# Editing a minibinder against a plant SDR family oxidoreductase

The target was an SDR family NAD(P)-dependent oxidoreductase from Pentapetalae, possibly just one domain of it.

Target sequence: MKCKIPIKSRHVFITGGSSGIGLALAHQAASEGARVSILARSIDKLEEARNYIQLSTGVDVAVFAADVRDYDAVSKAVEDAGPIDVLVVNQGVFVPGSWRSRD

Starting minibinder: GVQAIVFEKGYFYIETFTLERLDDGTLIFRSNDGDVDITLYKDDSVDYRFKDDPETKRARALLRDENGFVVNLDGYHYITFL

Structure prediction before any mutation:
Amino acid sequence: MKCKIPIKSRHVFITGGSSGIGLALAHQAASEGARVSILARSIDKLEEARNYIQLSTGVDVAVFAADVRDYDAVSKAVEDAGPIDVLVVNQGVFVPGSWRSRD
Amino acid sequence: GVQAIVFEKGYFYIETFTLERLDDGTLIFRSNDGDVDITLYKDDSVDYRFKDDPETKRARALLRDENGFVVNLDGYHYITFL
Repeated sequence: MKCKIPIKSRHVFITGGSSGIGLALAHQAASEGARVSILARSIDKLEEARNYIQLSTGVDVAVFAADVRDYDAVSKAVEDAGPIDVLVVNQGVFVPGSWRSRD
Repeated sequence: GVQAIVFEKGYFYIETFTLERLDDGTLIFRSNDGDVDITLYKDDSVDYRFKDDPETKRARALLRDENGFVVNLDGYHYITFL
């Protein structure tokens, strides 16, 4: 069963979001009106990605410098980001159940 | 299964696919609900067919790397495979 979720103002958190496929996803989500957070190892690449998305979409992107293999660092970043509607990680996408029943 | 996030003009959803890898490098993604089949070729060209459409149509991957790819189907389905 396919559950379509309105993207506007939803919080999408993306690991690996500073380059490649993750950056493309972050950019698309922002362009559709999502609130976007990205996590990656390099603060320099994160700032470049934030600037690129801001210039092209007008959306501010929250950035979190961490290694995805460091569970404690990722857990802290997720906590610091606030409530998340969509979590995208290298091995999949998670939509917490409380958000999927919109309406 | 392989997951993709699909954007449809202001909405998104998660689609799960079964992946078949052919010897020539062709990748075939069949959605588990049968809604769409997507074939990605080594040259980044894409064939796709929605369940209710008899026509196989063509696209091109917007971005591809060792982890996944991005494609816009028909101008309405922006799909990211990670």

All structures and binding changes described here were predicted by a computational model, and none was measured.

## Candidate 1: L63N

L63N made a far poorer predicted binder than the starting design. Binder Leu63, in strand 7, had rested against target Gly20 and Ile21, and with asparagine the model could not place the binder reliably. A polar amide was probably a bad match for that nonpolar patch. The starting sequence remained the working design.

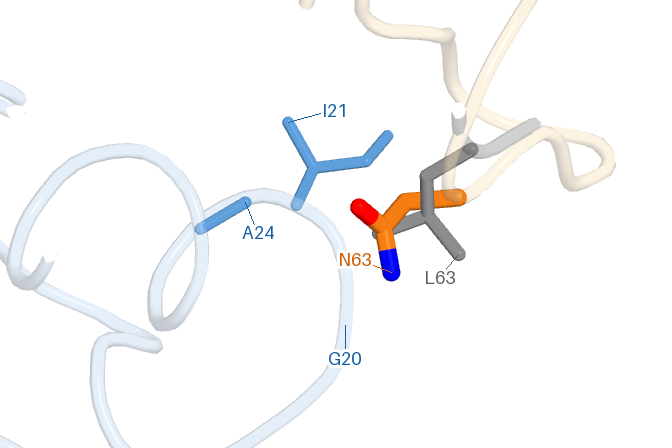
L63N beside target Gly20, Ile21 and Ala24, with the old side chain gray, the new one orange and the target's residues blue. Dashes in these pictures mark polar contacts in a single prediction; the text goes by what most predictions agree on, which may be fewer bonds.

## Candidate 2: Y11E

Y11E was predicted to be harmless, with no real gain. In binder strand 2, glutamate lay along target Lys4, Ile5 and Pro6 just as tyrosine had, which suggested that the ring was dispensable. The working design kept Tyr11.

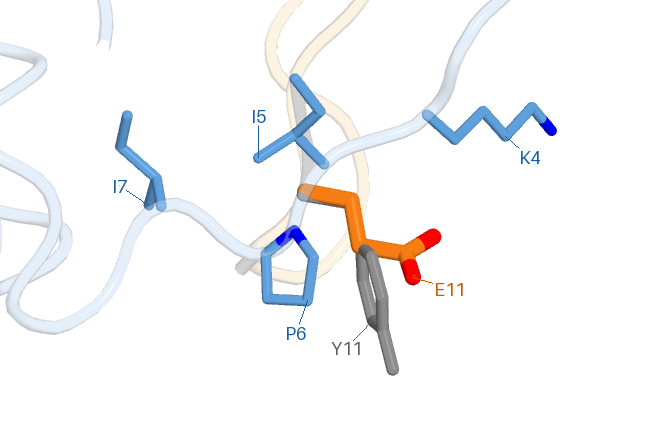
Y11E with target Lys4, Ile5, Pro6 and Ile7.

## Candidate 3: D33Y and F81V

With D33Y and F81V, predicted affinity fell. Binder loop residue Asp33 had formed a salt bridge with target Lys2, whereas tyrosine only grazed target Met1. Binder Glu15 lost its bridge to that lysine too. In strand 9, Phe81 had brushed target Ile21, and valine brushed Asn90 and Gly92 instead. Weaker charge pairing was a plausible cause, although the edits were not separated. Both were dropped.

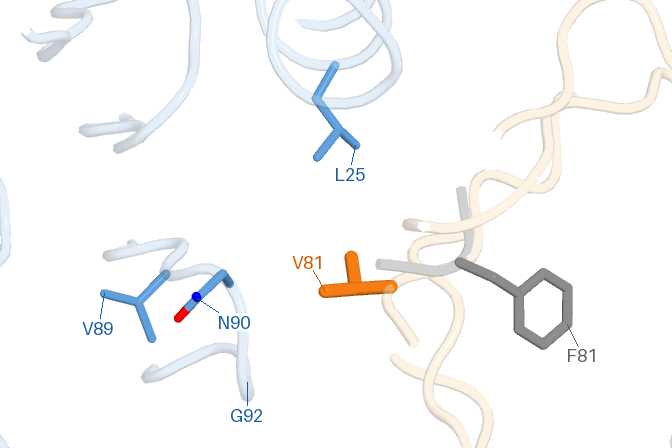
F81V with target Leu25, Val89, Asn90 and Gly92.

## Candidate 4: K9H and G10W

The candidate carrying K9H and G10W was predicted to bind worse. Both sat in the loop between binder strands 1 and 2. Histidine, like lysine, only skimmed target Glu32. Tryptophan kept Gly10's main-chain hydrogen bond with target Ile7 but lost the bond to Glu32. Glycine can adopt backbone angles that strain other residues, and this turn may have needed that freedom. Neither edit was kept.

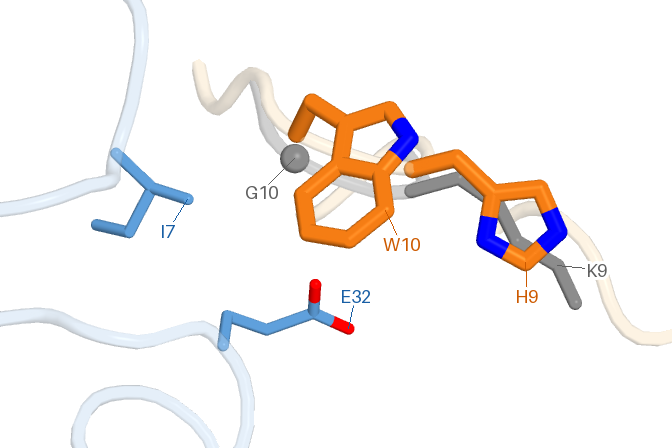
G10W and K9H near target Ile7 and Glu32.

## Candidate 5: G10L and Y11W

G10L with Y11W was predicted to be very harmful. No dependable arrangement emerged, so the fate of binder Gly10's hydrogen bonds and Tyr11's packing could not be followed. A second setback on replacing the glycine fitted the idea of a constrained turn, though the bulky tryptophan could also have contributed. The working design stood.

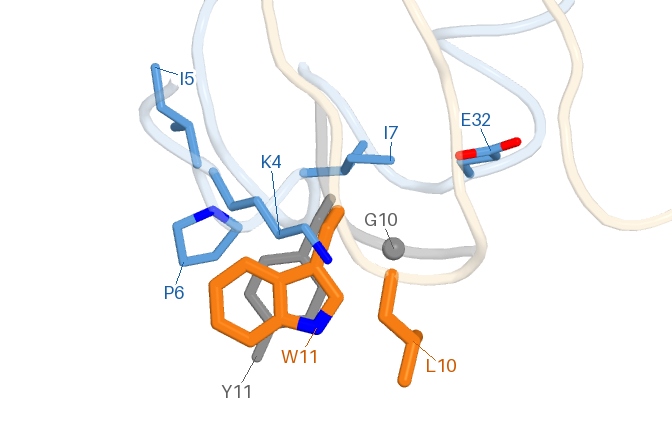
Y11W and G10L alongside target Lys4, Ile5, Pro6, Ile7 and Glu32.

## Candidate 6: K9H and Y13V

Combining K9H with Y13V gave a poorer predicted binder. Binder His9 made no lasting contact with the target. Val13, in strand 2, still touched target Lys2 and Lys4 as tyrosine had, and binder Ile14 gained a main-chain hydrogen bond with target Cys3. However, binder Asp33 lost its salt bridge to Lys2. The tyrosine may have helped position that lysine, but His9 could not be ruled out, and both edits were discarded.

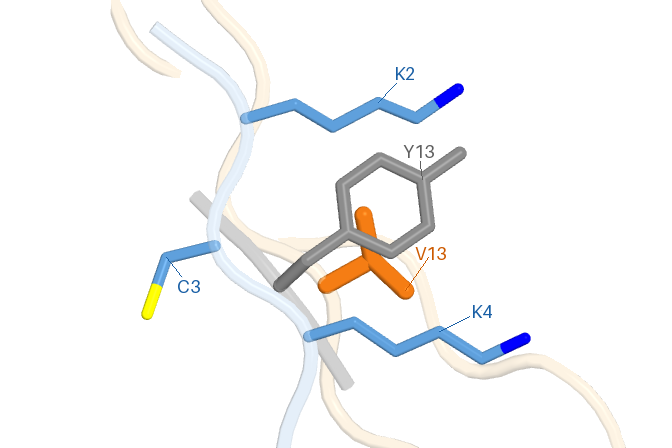
Y13V with target Lys2, Cys3 and Lys4.

## Candidate 7: Y11I and E15I

Predicted affinity fell with Y11I and E15I. In binder strand 2, Ile11 reached only target Lys4, giving up Ile5 and Pro6, while Ile15 had no charge to sustain the salt bridge with target Lys2. The bridges from binder Glu8 to Lys4 and Asp33 to Lys2 also vanished. New packing by binder Ile79 and Phe81 apparently did not compensate, and the pair was set aside.

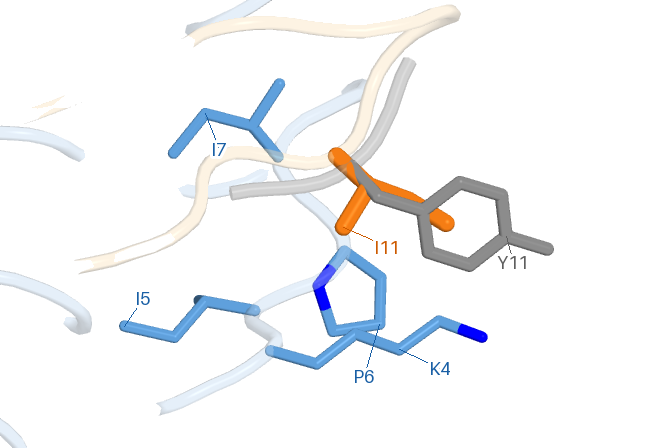
Y11I with target Lys4, Ile5, Pro6 and Ile7.

## Candidate 8: F7L and R64M

F7L together with R64M was predicted to be harmful. Binder Phe7, in strand 1, had covered target Ile7, Leu25, Gln28, Ala29 and Glu32, of which leucine retained Leu25, Gln28 and Ala29. In strand 7, Arg64 had no persistent partner, but methionine met target Trp99. The binder shifted, its Phe12 losing packing with target Ile5 and its Ile14 with Val93. That displacement may have been the cost, and neither edit went forward.

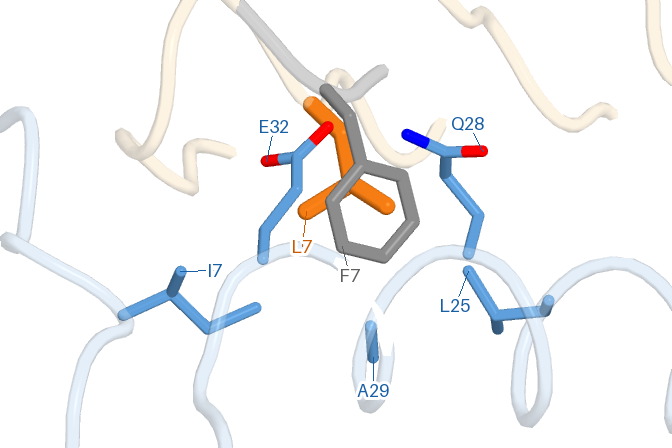
F7L with target Ile7, Leu25, Gln28, Ala29 and Glu32.

## Candidate 9: F7Y and K9R

With F7Y and K9R, the binder was predicted to bind much worse. Its placement was too uncertain for contacts to be read. Tyrosine might have pushed a hydroxyl into the largely nonpolar site of binder Phe7, or arginine might have disturbed the adjoining loop. The working design was unchanged.

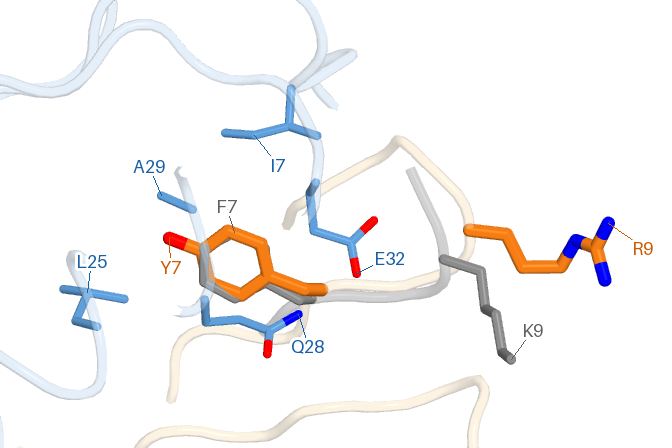
F7Y and K9R near target Ile7, Leu25, Gln28, Ala29 and Glu32.

## Candidate 10: F12Y and I79F

F12Y and I79F produced a better predicted binder. In binder strand 2, Tyr12 preserved phenylalanine's main-chain hydrogen bond with target Ile5 and its packing against Ile5, Ile7 and Val86. Position 79, in strand 9, had no consistent target contact with either side chain. The gains came elsewhere, as binder Glu8 settled against target Lys4, Asp35 against Lys2 and Leu82 against Val88. The binder may have seated more snugly, but the contacts did not show which edit was responsible. This became the working design.

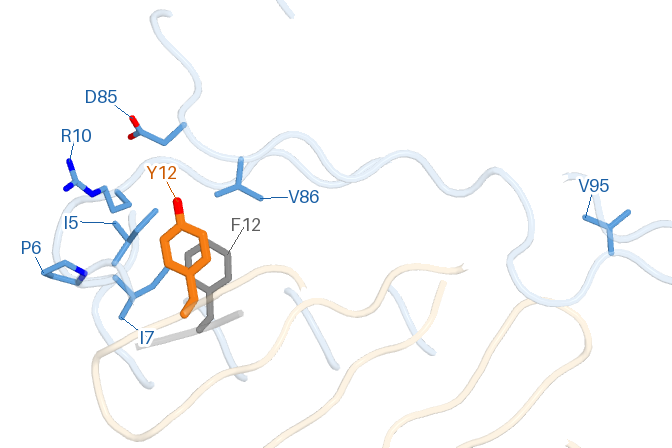
F12Y with target Ile5, Pro6, Ile7, Arg10, Asp85, Val86 and Val95.

## Candidate 11: F7L

On its own, F7L was predicted to be helpful. Binder Leu7 kept target Gln28, Ala29 and Glu32 while releasing Ile7 and Leu25, and the backbone of binder Lys9 gained a hydrogen bond to Glu32. A smaller hydrophobic side chain perhaps let the loop settle against the target helix. The setback in candidate 8 could therefore have reflected R64M or the earlier background. F7L joined the working design.

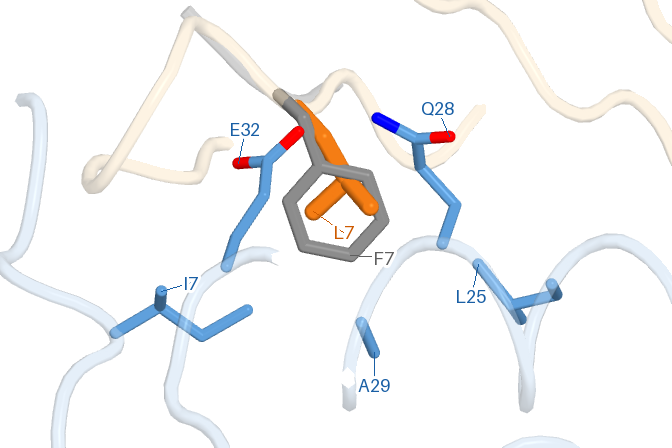
F7L among target Ile7, Leu25, Gln28, Ala29 and Glu32.

## Candidate 12: I5L and Y11L

I5L with Y11L left predicted affinity about level. In binder strand 1, Leu5 kept isoleucine's contact with target Leu25 and added Val86. Leu11 followed target Lys4, Ile5 and Pro6 as tyrosine had, again suggesting that no ring was needed. Binder Tyr12 also reached target Pro6 and Arg10, but the added contacts brought no evident benefit, and the edits were not adopted.

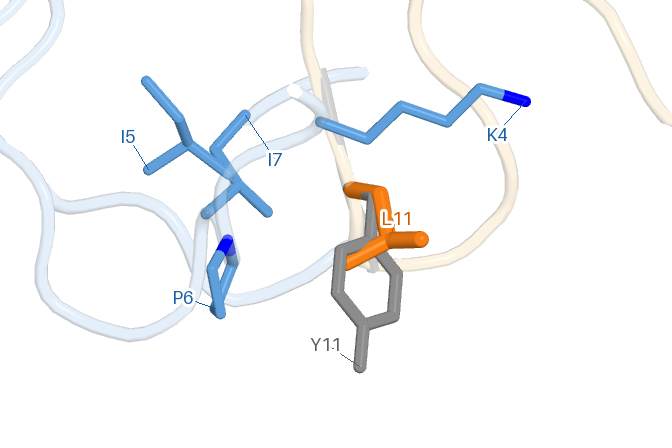
Y11L with target Lys4, Ile5, Pro6 and Ile7.

## Candidate 13: Y13F

Y13F was predicted to bind worse than the working design. Binder Tyr13 had lain against target Lys2 and Lys4, and phenylalanine kept only Lys4. Since just the hydroxyl was removed, that polar tip seemed to suit the charged surroundings. Valine in candidate 6 had lacked it as well. Tyr13 stayed.

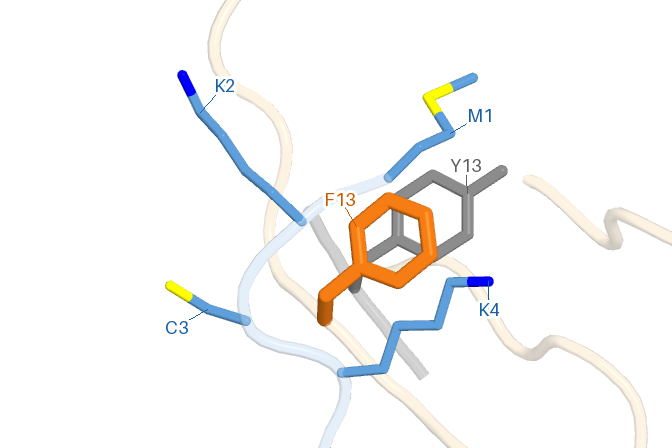
Y13F with target Met1, Lys2, Cys3 and Lys4.

## Candidate 14: K9R and F81L

After K9R and F81L, predicted affinity fell steeply. Binder Arg9 lost the backbone hydrogen bond to target Glu32, and Leu81 lay against target Asn90 and Gln91, where phenylalanine had lightly touched Ile21. Binder Leu7 traded target Glu32 for Leu25, while Thr80 lost Leu25. Every candidate altering position 9 or 81 had fared worse, but always with a second edit, so the cause remained open. Both edits were dropped.

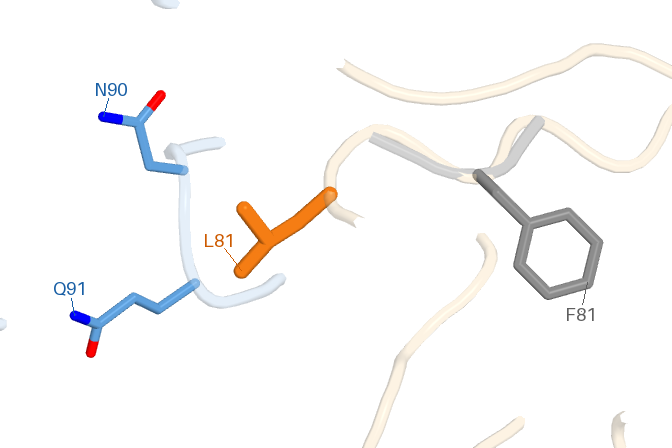
F81L near target Asn90 and Gln91, with the old binder laid onto the new pose.

## Candidate 15: Q3W and Y12M

The pairing of Q3W and Y12M was predicted to be harmful. In binder strand 1, tryptophan exchanged glutamine's light contacts around target Gly92 and Val93 for packing against Arg100. Met12 kept the main-chain bond to target Ile5 but no longer packed against that residue, and binder Lys9 lost its bond to target Glu32. A flexible methionine may have filled the site less well than a ring, though the tryptophan could equally have mattered. The working design kept Gln3 and Tyr12.

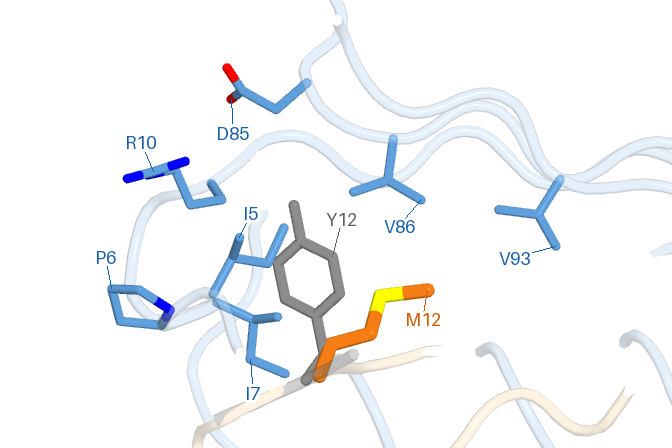
Y12M with target Ile5, Pro6, Ile7, Arg10, Asp85, Val86 and Val93.

## Candidate 16: D65E and H77K

With D65E and H77K, predicted affinity rose. In binder strand 7, Asp65 had pressed against target Ile21, whereas glutamate only grazed Gly20 and Ile21. In strand 9, His77 had lacked a regular partner, but lysine lay along target Gln28 and hydrogen-bonded to it. Binder Leu7 regained target Ile7 and Leu25, although both it and Lys9 let go of Glu32. The long lysine reaching an amide was one likely benefit, and easing a carboxylate off a nonpolar patch was another. The two entered the working design together.

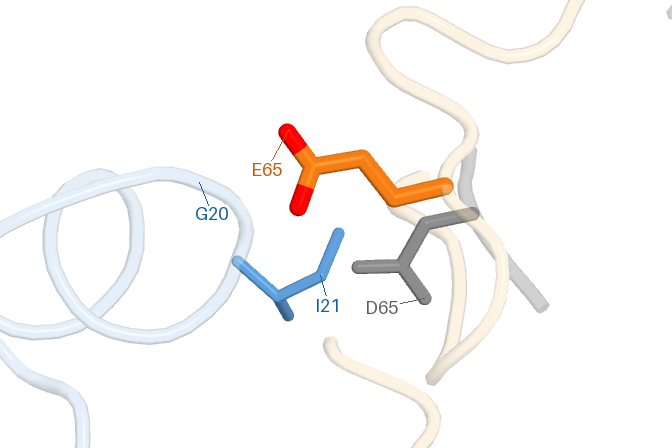
D65E beside target Gly20 and Ile21.

## Candidate 17: I5L and E15F

I5L plus E15F gave a much poorer predicted binder. Binder Leu5 spread from target Leu25 to Val86 and Val93. Phe15 gave up the salt bridge with target Lys2 and merely brushed Met1, and binder Tyr13 and Asp35 lost their packing against Lys2. I5L had been tolerated in candidate 12, so losing the acid was the likelier cause, consistent with candidate 7. Neither edit was retained.

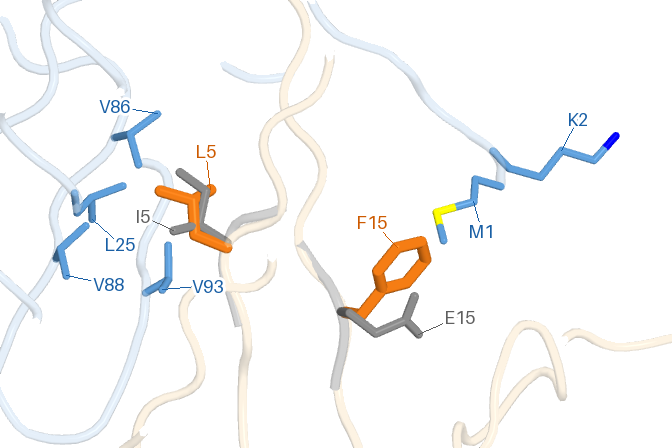
I5L and E15F with target Met1, Lys2, Leu25, Val86, Val88 and Val93.

## Candidate 18: Q3L and V70L

Q3L and V70L were together predicted to be harmful. Binder Gln3 had by now been touching target Gly92 and hydrogen-bonding to the backbone of Val93. Leucine contacted Gly92, Val93 and Arg100 but could not make that bond. In binder strand 8, Val70 had fitted against target Ile21, which the larger leucine only skimmed, and binder Glu15 lost its bridge to target Lys2. Any of these losses might have contributed, and the working design stood.

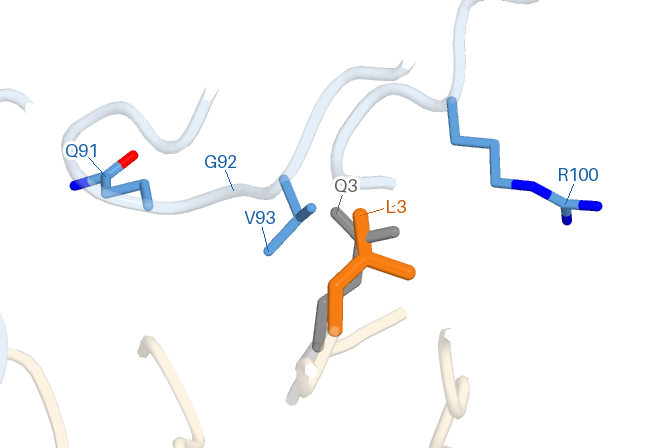
Q3L with target Gln91, Gly92, Val93 and Arg100.

## Candidate 19: Q3T and T16E

Q3T with T16E was predicted to be essentially neutral. Binder Thr3 rested on target Val93 without glutamine's hydrogen bond, so that bond seemed dispensable and was an unlikely sole explanation for candidate 18. Position 16, in binder strand 2, formed no stable target contact as threonine or glutamate. The edits were not taken up.

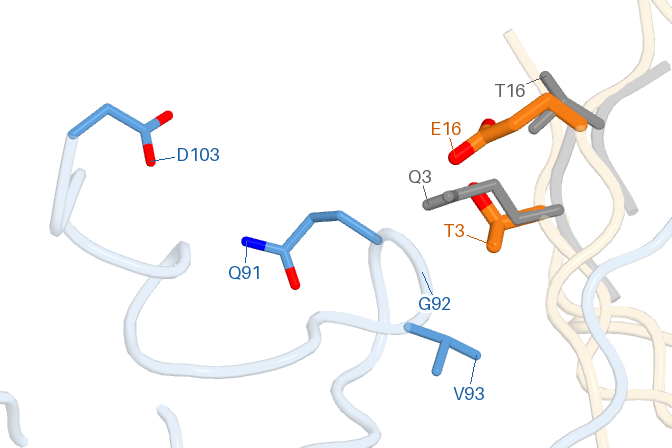
Q3T and T16E with target Gln91, Gly92, Val93 and Asp103.

## The final design

The best design was candidate 16, which carried F7L, F12Y, D65E, H77K and I79F. It was predicted to bind far better than the start, and its interface was modelled with confidence.

Final sequence: GVQAIVLEKGYYYIETFTLERLDDGTLIFRSNDGDVDITLYKDDSVDYRFKDDPETKRARALLREENGFVVNLDGYKYFTFL

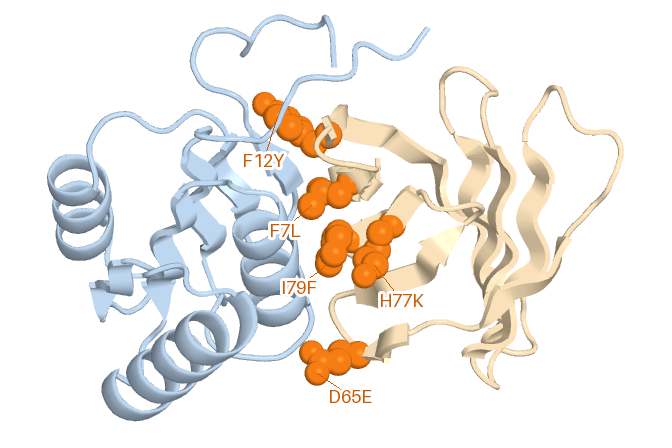
The whole final complex, with the target pale blue, the binder pale orange and the side chains that differ from the start as orange spheres.

## What the predictions favored

Along the target's N-terminal segment, the predictions favored main-chain pairing from binder Gly10 and Tyr12 to target Ile7 and Ile5, with an aromatic ring at binder position 12. Target Lys2 was best met by acids at binder positions 15, 33 and 35 and by Tyr13, while binder Glu8 paired with target Lys4.

On the target helix, nonpolar side chains were favored. Binder Leu63, Val70 and Phe81 gathered around target Ile21, and binder Ile5, Leu7 and Phe79 around target Leu25, with Phe79 and Phe81 both well engaged in the final model. Binder Lys77 supplied a polar partner for target Gln28. There was some latitude at binder position 11, which accepted glutamate or leucine, and position 3, which accepted threonine.

The predictions argued most directly against asparagine at binder position 63 and against removing the hydroxyl of Tyr13. On evidence from paired edits only, they also discouraged replacing binder Lys9 or Gly10, shrinking Phe81, and swapping the acids that faced target Lys2 for hydrophobic residues.